Scientist: The target is acylphosphatase from Galdieria: MAGFILSSGLGSGSCGRLVLATGATVMCRSKPIAAVALKIFGRVQGVCYRASAAEKAEELNLVGWVRNNRDGTVEAEAQGTCDNLKLFVEWCKQGPDIAKVTKVEEQWKDIDTLDYSSFRVERTV

The starting nanobody, numbered sequentially along its chain, is: QVQLQESGGGLVQPGGSLRLSCAASGSVSGIRYMGWYRQPPGKQREWVATINSYGQTLYADSVKGRFAISRDNAKNTVYLQMNDLKPEDTAVYYCNASTRTEESWGQGTQVTVSS

The two are predicted to dock like this:
Amino acid sequence: MAGFILSSGLGSGSCGRLVLATGATVMCRSKPIAAVALKIFGRVQGVCYRASAAEKAEELNLVGWVRNNRDGTVEAEAQGTCDNLKLFVEWCKQGPDIAKVTKVEEQWKDIDTLDYSSFRVERTV
Amino acid sequence: QVQLQESGGGLVQPGGSLRLSCAASGSVSGIRYMGWYRQPPGKQREWVATINSYGQTLYADSVKGRFAISRDNAKNTVYLQMNDLKPEDTAVYYCNASTRTEESWGQGTQVTVSS
Repeated sequence: MAGFILSSGLGSGSCGRLVLATGATVMCRSKPIAAVALKIFGRVQGVCYRASAAEKAEELNLVGWVRNNRDGTVEAEAQGTCDNLKLFVEWCKQGPDIAKVTKVEEQWKDIDTLDYSSFRVERTV
Repeated sequence: QVQLQESGGGLVQPGGSLRLSCAASGSVSGIRYMGWYRQPPGKQREWVATINSYGQTLYADSVKGRFAISRDNAKNTVYLQMNDLKPEDTAVYYCNASTRTEESWGQGTQVTVSS
């Protein structure tokens, strides 16, 4: 119940806003944890994006996975507190220094439980 | 390889408390997350709590305010303090440890909450 719950409960007010732009409802309203699916466009492969994303996810106590797609994009799912997911998504829009991110697509959902035990780098598909 | 040894399970009355321990040994320097999961009778395994290498914690809604996960880095041990136990907390509790590439599970410890 320590800092995560208090931070999520106290700081999650901004997560409760409705967002219409994506066709999906902002997930940071009533539940302490959420999931976000990401598709990341640009010069994002061959630049240590996946390894850097996994490091950032652990720093934010997020679980999930990241992988390269054969179409040149990076795809990820992350799960954890809404506030930390927002920080992760902002990091993903920048990536590591040598990456050039041009677009990040986001799909959010509320979840009741974590579906993963860690944040993993997955094989290219 | 990481080996995990759980202890501290048992039979307890509703409203009681237990503390589970999970000692990690072997290749422990790569561990990034540790956590507790449980499998109630006849149900699938469900997540309970997670702690990462930075000491940040996260809990399932069903246990918030009653359970606390913590760790002792010197002993490579993670704990689950379970307070205000209820019959629905009855389950086999499993410890998990994950690196970036691998995960390990303990064999589980039975917790039974019965009046």

Colleague: All structures and binding outcomes here are computed, not measured.

Scientist: The first trial pairs Q56I with T57Y in CDR2. What happens?

Colleague: Predicted affinity falls sharply. Binder Gln56 originally rests against target Asn61 and makes a backbone hydrogen bond with it, while binder Thr57 only grazes it. The variant has no reliable pose, so neither mutation can be singled out.

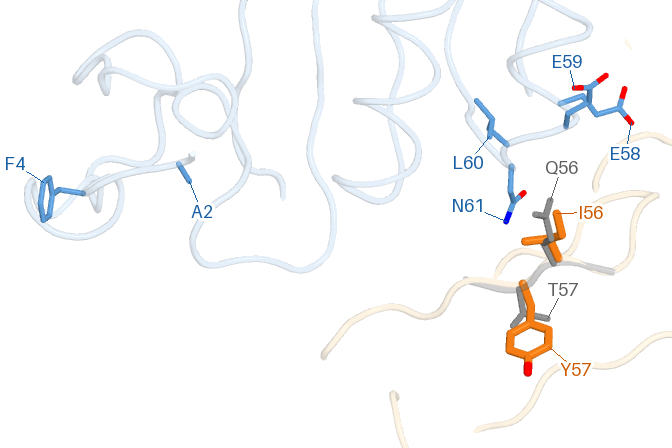
Q56I and T57Y near target Glu59 and Asn61, with old side chains gray, new ones orange and target residues blue. Dashes in these pictures mark polar contacts in a single prediction; the discussion ignores those that don't recur across predictions.

Scientist: What about Y33L in CDR1 with S98A in CDR3?

Colleague: The pair is predicted to be strongly deleterious. Binder Tyr33 lies against target Glu58, Leu62, Val63 and Ser118 and hydrogen-bonds to the Leu62 backbone, while binder Ser98 bonds to target Ser117. Both hydroxyls go, as does the ring, and the variant cannot be placed with confidence.

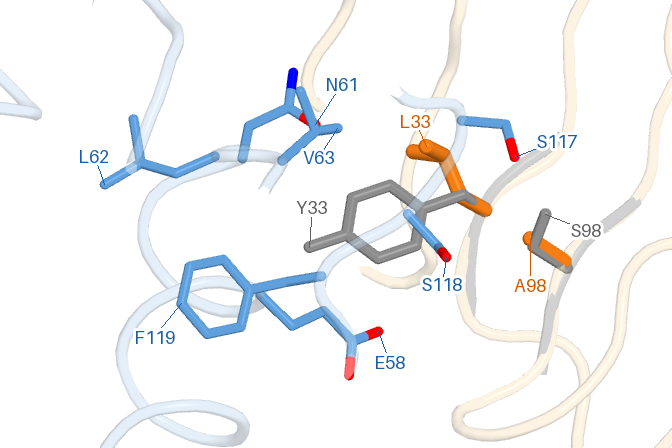
Y33L and S98A, overlaid on the earlier pose, near target Leu62, Val63 and Ser117.

Scientist: And Q56S alone?

Colleague: Computed binding goes up, making this the best design so far. Serine keeps glutamine's contact and backbone hydrogen bond with target Asn61. New hydrogen bonds link binder Asn52 to Asn61 and the binder Thr99 backbone to target Ser118, so the benefit may be indirect.

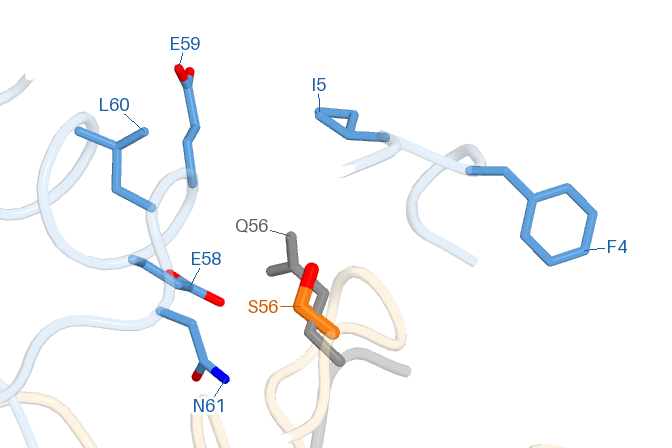
Q56S beside target Glu59 and Asn61.

Scientist: With Ser56 kept, how do Y33R and T101I fare?

Colleague: They are expected to reduce affinity greatly, and no dependable pose emerges. Arginine puts a flexible, charged chain where the binder's ring meets target Leu62 and Val63. Isoleucine replaces Thr101 in CDR3, which has a backbone hydrogen bond with target Arg120. Either could be responsible.

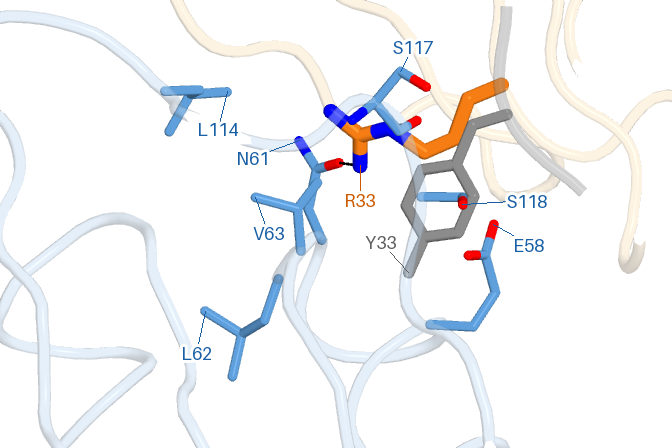
Y33R near target Glu58, Leu62 and Val63.

Scientist: What do T50P and Y54H do in CDR2?

Colleague: Computed binding drops steeply, leaving the pose uncertain. Binder Thr50 only brushes target Asn61 and Leu114, but proline could distort its strand. Binder Tyr54 rests on target Glu58 and Glu59 and hydrogen-bonds to Glu55, which the shorter histidine might not reach.

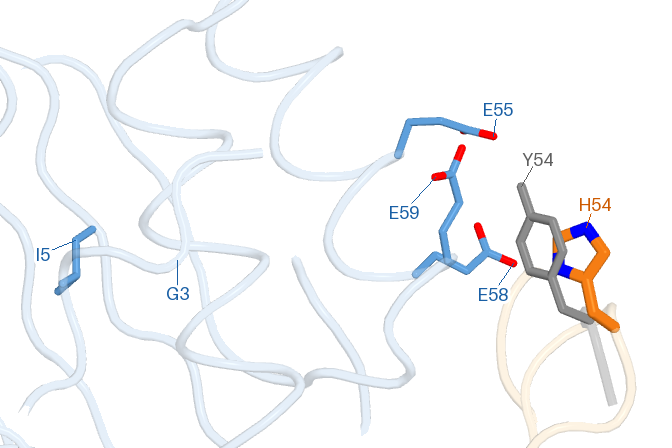
Y54H near target Glu55, Glu58 and Glu59.

Scientist: How about Y33K by itself?

Colleague: It is predicted to be highly deleterious, with no trustworthy pose. Although target Glu58 is nearby, a positive charge apparently cannot replace a flat ring against target Leu62 and Val63.

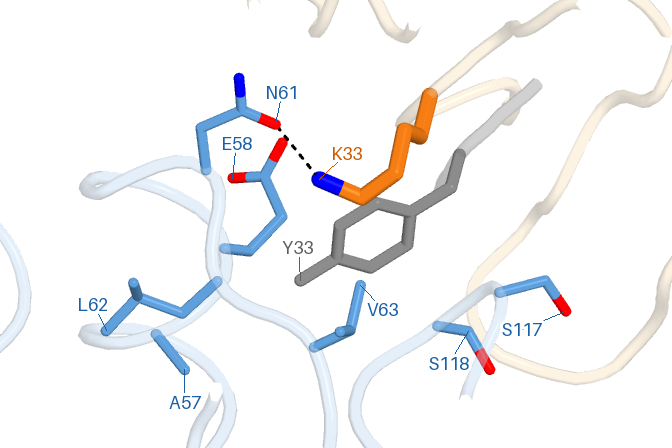
Y33K near target Glu58, Leu62 and Val63.

Scientist: And Y54W?

Colleague: Predicted affinity falls a long way, and the binder's placement becomes unclear. Tryptophan is aromatic, but bulkier and without tyrosine's hydroxyl, so it may fit poorly along the target helix carrying Glu55, Glu58 and Glu59.

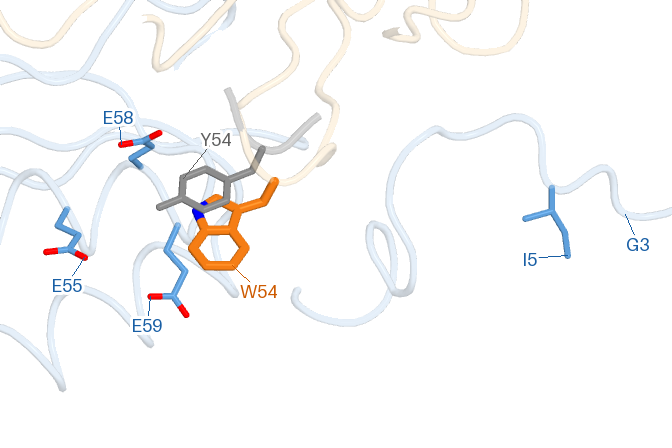
Y54W near target Glu55, Glu58 and Glu59.

Scientist: What does E102S do in CDR3?

Colleague: It is predicted to be neutral and is not kept. Glutamate and serine both just skim target Arg120, so this charge seems to contribute little.

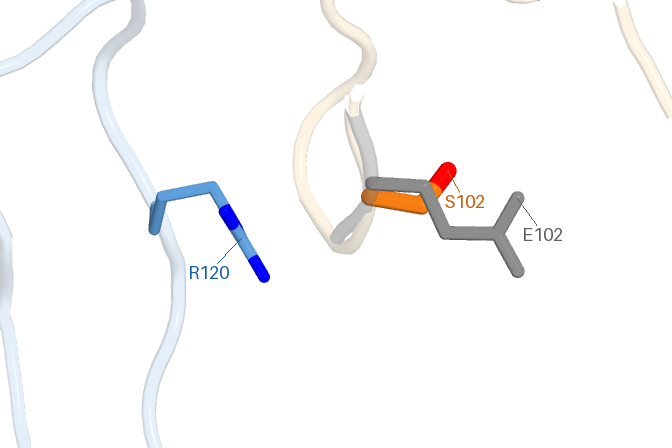
E102S near target Arg120.

Scientist: What happens with Y33F and T101Y?

Colleague: They are expected to enhance affinity, and both enter the best design so far. Binder Phe33 loses the hydrogen bond to target Leu62 but keeps the ring's other contacts and adds Asn61. Binder Tyr101 retains the backbone bond with target Arg120, and its larger side chain reaches Val121.

Elsewhere, binder Arg100 settles against target Glu58, while binder Asn52 and Ser53 lose hydrogen bonds to target Asn61 and Glu58, respectively. Added packing may outweigh those losses, though the credit cannot be divided.

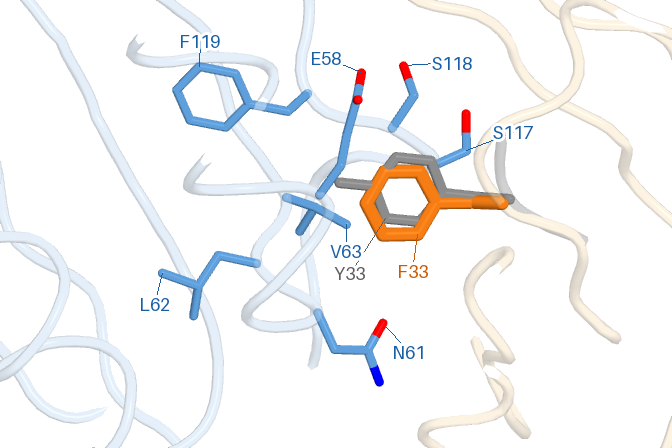
Y33F among target Glu58, Asn61, Leu62, Val63 and Ser118.

Scientist: From there, what about S98A with T99S in CDR3?

Colleague: Predicted affinity rises, and both are carried forward. Binder Ala98 gives up the hydrogen bond to target Ser117 but still nestles against Ser117 and Ser118. Binder Ser99 keeps threonine's backbone bond with Ser118. The hydroxyl at 98 appears dispensable, but these contacts do not explain the gain.

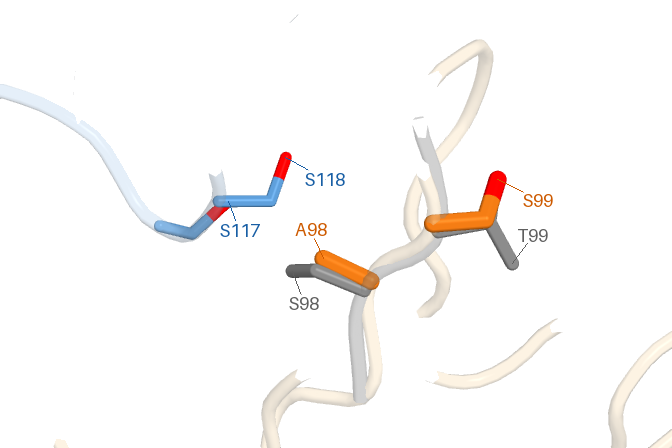
S98A and T99S beside target Ser117 and Ser118.

Scientist: And F33Y with A98G?

Colleague: Computed binding goes down markedly. Binder Tyr33 regains its bond to the target Leu62 backbone and touches Phe119, but leaves Asn61. Binder Gly98 hardly reaches target Ser118 and loses Ser117, which now bonds to binder Asn96. Since tyrosine supports a pose in earlier designs, the missing methyl and glycine's flexibility are plausible causes, though not isolated.

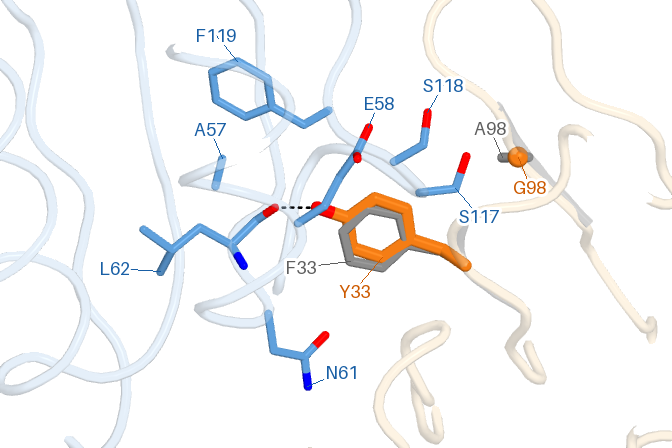
F33Y and A98G near target Leu62, Ser117, Ser118 and Phe119.

Scientist: How do Y54F and L58R turn out in CDR2?

Colleague: A large loss of affinity is predicted, without a credible pose. Binder Tyr54 now contacts target Glu58 and Glu59 without a hydrogen bond, so losing its hydroxyl is not an obvious cause. Arginine may be more disruptive, bringing charge to where binder Leu58 meets the hydrophobic target residues Ile33 and Leu114.

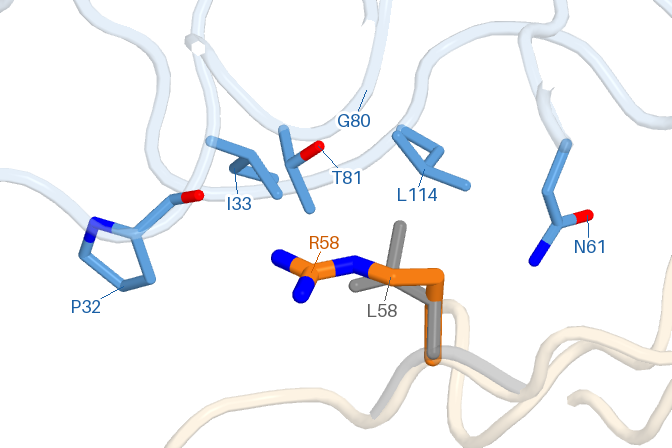
L58R, overlaid on the earlier pose, near target Ile33 and Leu114.

Scientist: What about L58V with N96G in CDR3?

Colleague: This is predicted to be deleterious. The shorter binder Val58 trades target Ile33 and Leu114 for Thr81, although framework Trp47 picks up Ile33. Binder Gly96 loses asparagine's faint contact with target Ser117. Binder Asn52 gains a bond to the target Glu59 backbone, but binder Arg100 and Tyr101 come away from target Val121, suggesting a wider shift.

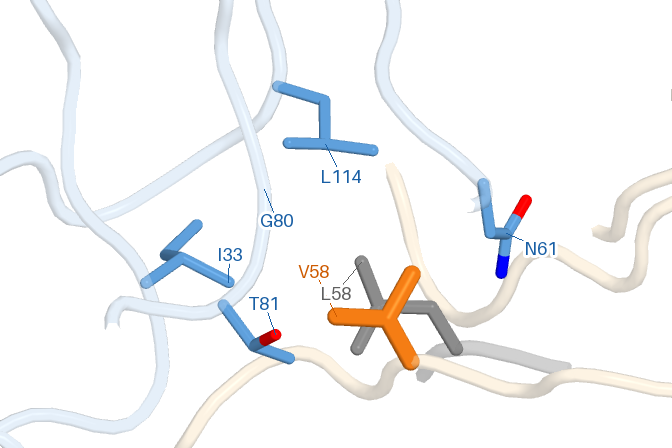
L58V near target Ile33, Thr81 and Leu114.

Scientist: And S56L?

Colleague: Predicted affinity is about unchanged, so Ser56 stays. Leucine still touches target Asn61 but loses the backbone hydrogen bond, while binder Asn52 and Thr57 form bonds to Asn61. These may offset that loss and some lost packing by binder Phe33 and Asn52. Position 56 apparently need not be small.

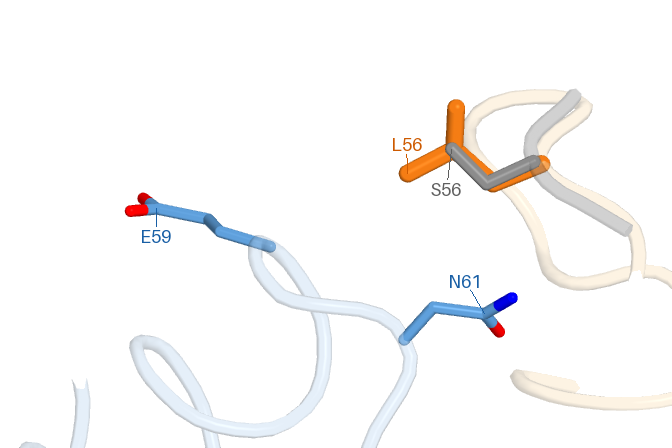
S56L beside target Glu59 and Asn61.

Scientist: What comes of F33L with T50G?

Colleague: The pair is expected to reduce affinity severely, and the pose is unresolved. Leucine may not cover the ring's footprint on target Glu58, Asn61, Leu62, Val63 and Ser118. Binder Thr50 makes little contact, but glycine could loosen its strand.

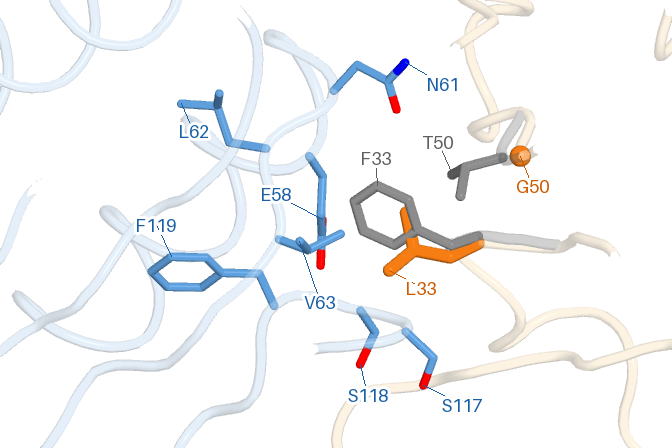
F33L and T50G, overlaid on the earlier pose, near target Asn61, Leu62 and Val63.

Scientist: How about S99N with R100T?

Colleague: Computed binding falls heavily. Binder Asn99 preserves the backbone bond with target Ser118. Binder Arg100, however, lies against target Ala54, Glu58 and Val121, forms a salt bridge with Glu58, and has backbone bonds with Arg120 and Val121. Threonine keeps only the Val121 bond. Losing arginine's reach and charge is the likelier cause, despite binder Ser53 regaining its bond to Glu58.

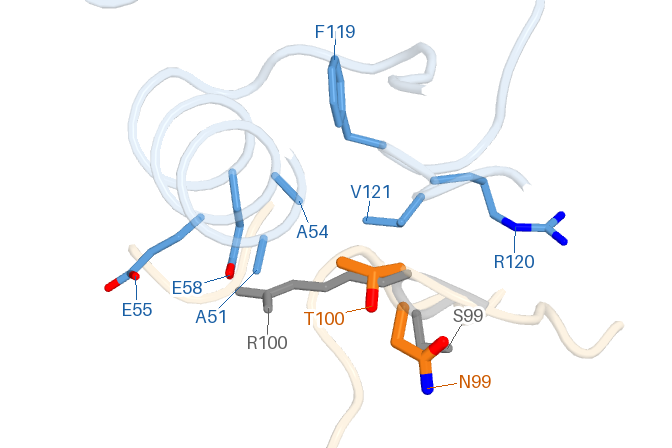
S99N and R100T near target Ala54, Glu58, Arg120 and Val121.

Scientist: And F33L with R100K?

Colleague: They are predicted to be very deleterious, with no convincing pose. Lysine keeps the charge that pairs with target Glu58 but lacks arginine's broad, flat tip. Yet every variant with binder Leu33 fares badly, so lysine cannot be judged separately.

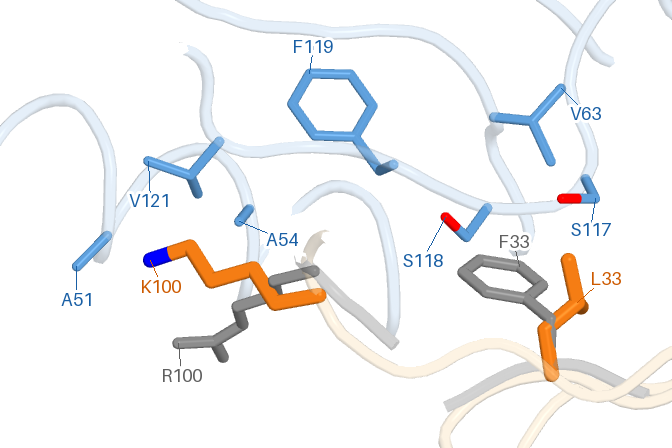
F33L and R100K, overlaid on the earlier pose, near target Ala54, Val63 and Val121.

Scientist: What does E102D do?

Colleague: It is expected to be neutral, so Glu102 stays. Like glutamate, the shorter aspartate makes only glancing contact with target Arg120.

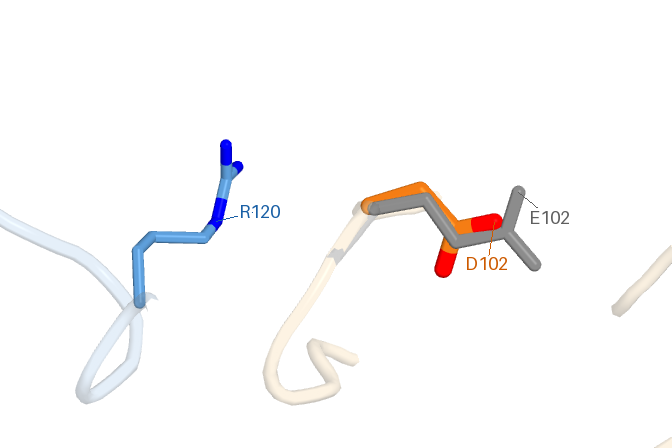
E102D near target Arg120.

Scientist: Which design is best overall?

Colleague: The one carrying Y33F, Q56S, S98A, T99S and T101Y. Its interface is confidently modelled, and its predicted affinity is far above that of the start.

Its sequence is: QVQLQESGGGLVQPGGSLRLSCAASGSVSGIRFMGWYRQPPGKQREWVATINSYGSTLYADSVKGRFAISRDNAKNTVYLQMNDLKPEDTAVYYCNAASRYEESWGQGTQVTVSS

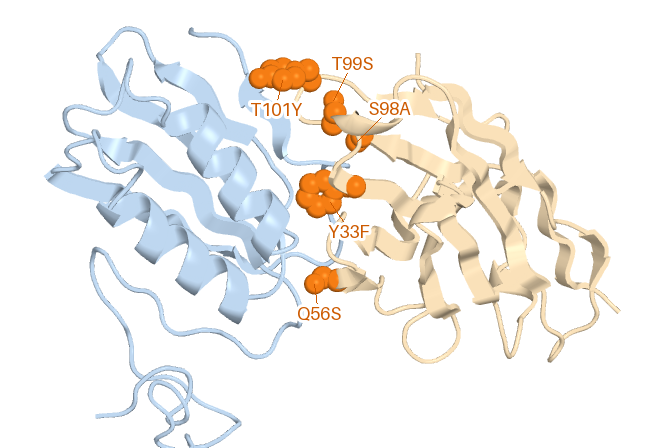
The final complex, with the target pale blue, the binder pale orange and side chains that differ from the start as orange spheres.

Scientist: So what does this target want from a binder?

Colleague: The predictions favor an aromatic ring at binder position 33 against target Leu62 and Val63, with phenylalanine in the best design. Binder Arg32 and Arg100 pair with target Glu58, and binder Tyr54 rests on the same helix. Hydrophobic binder residues Trp47 and Leu58 cover target Leu114, with Leu58 also meeting Ile33, while binder Asn52 and Ser56 engage target Asn61.

In CDR3, they favor a small side chain such as alanine at 98 against target Ser117 and Ser118, backbone hydrogen bonds from positions 99 to 101, and tyrosine at 101 against target Val121. Positions 56 and 102 allow some variety.

They argue against lysine at 33 and tryptophan at 54. On evidence from paired mutations only, they also disfavor leucine or arginine at 33, arginine or valine at 58, glycine at 98 and replacing Arg100.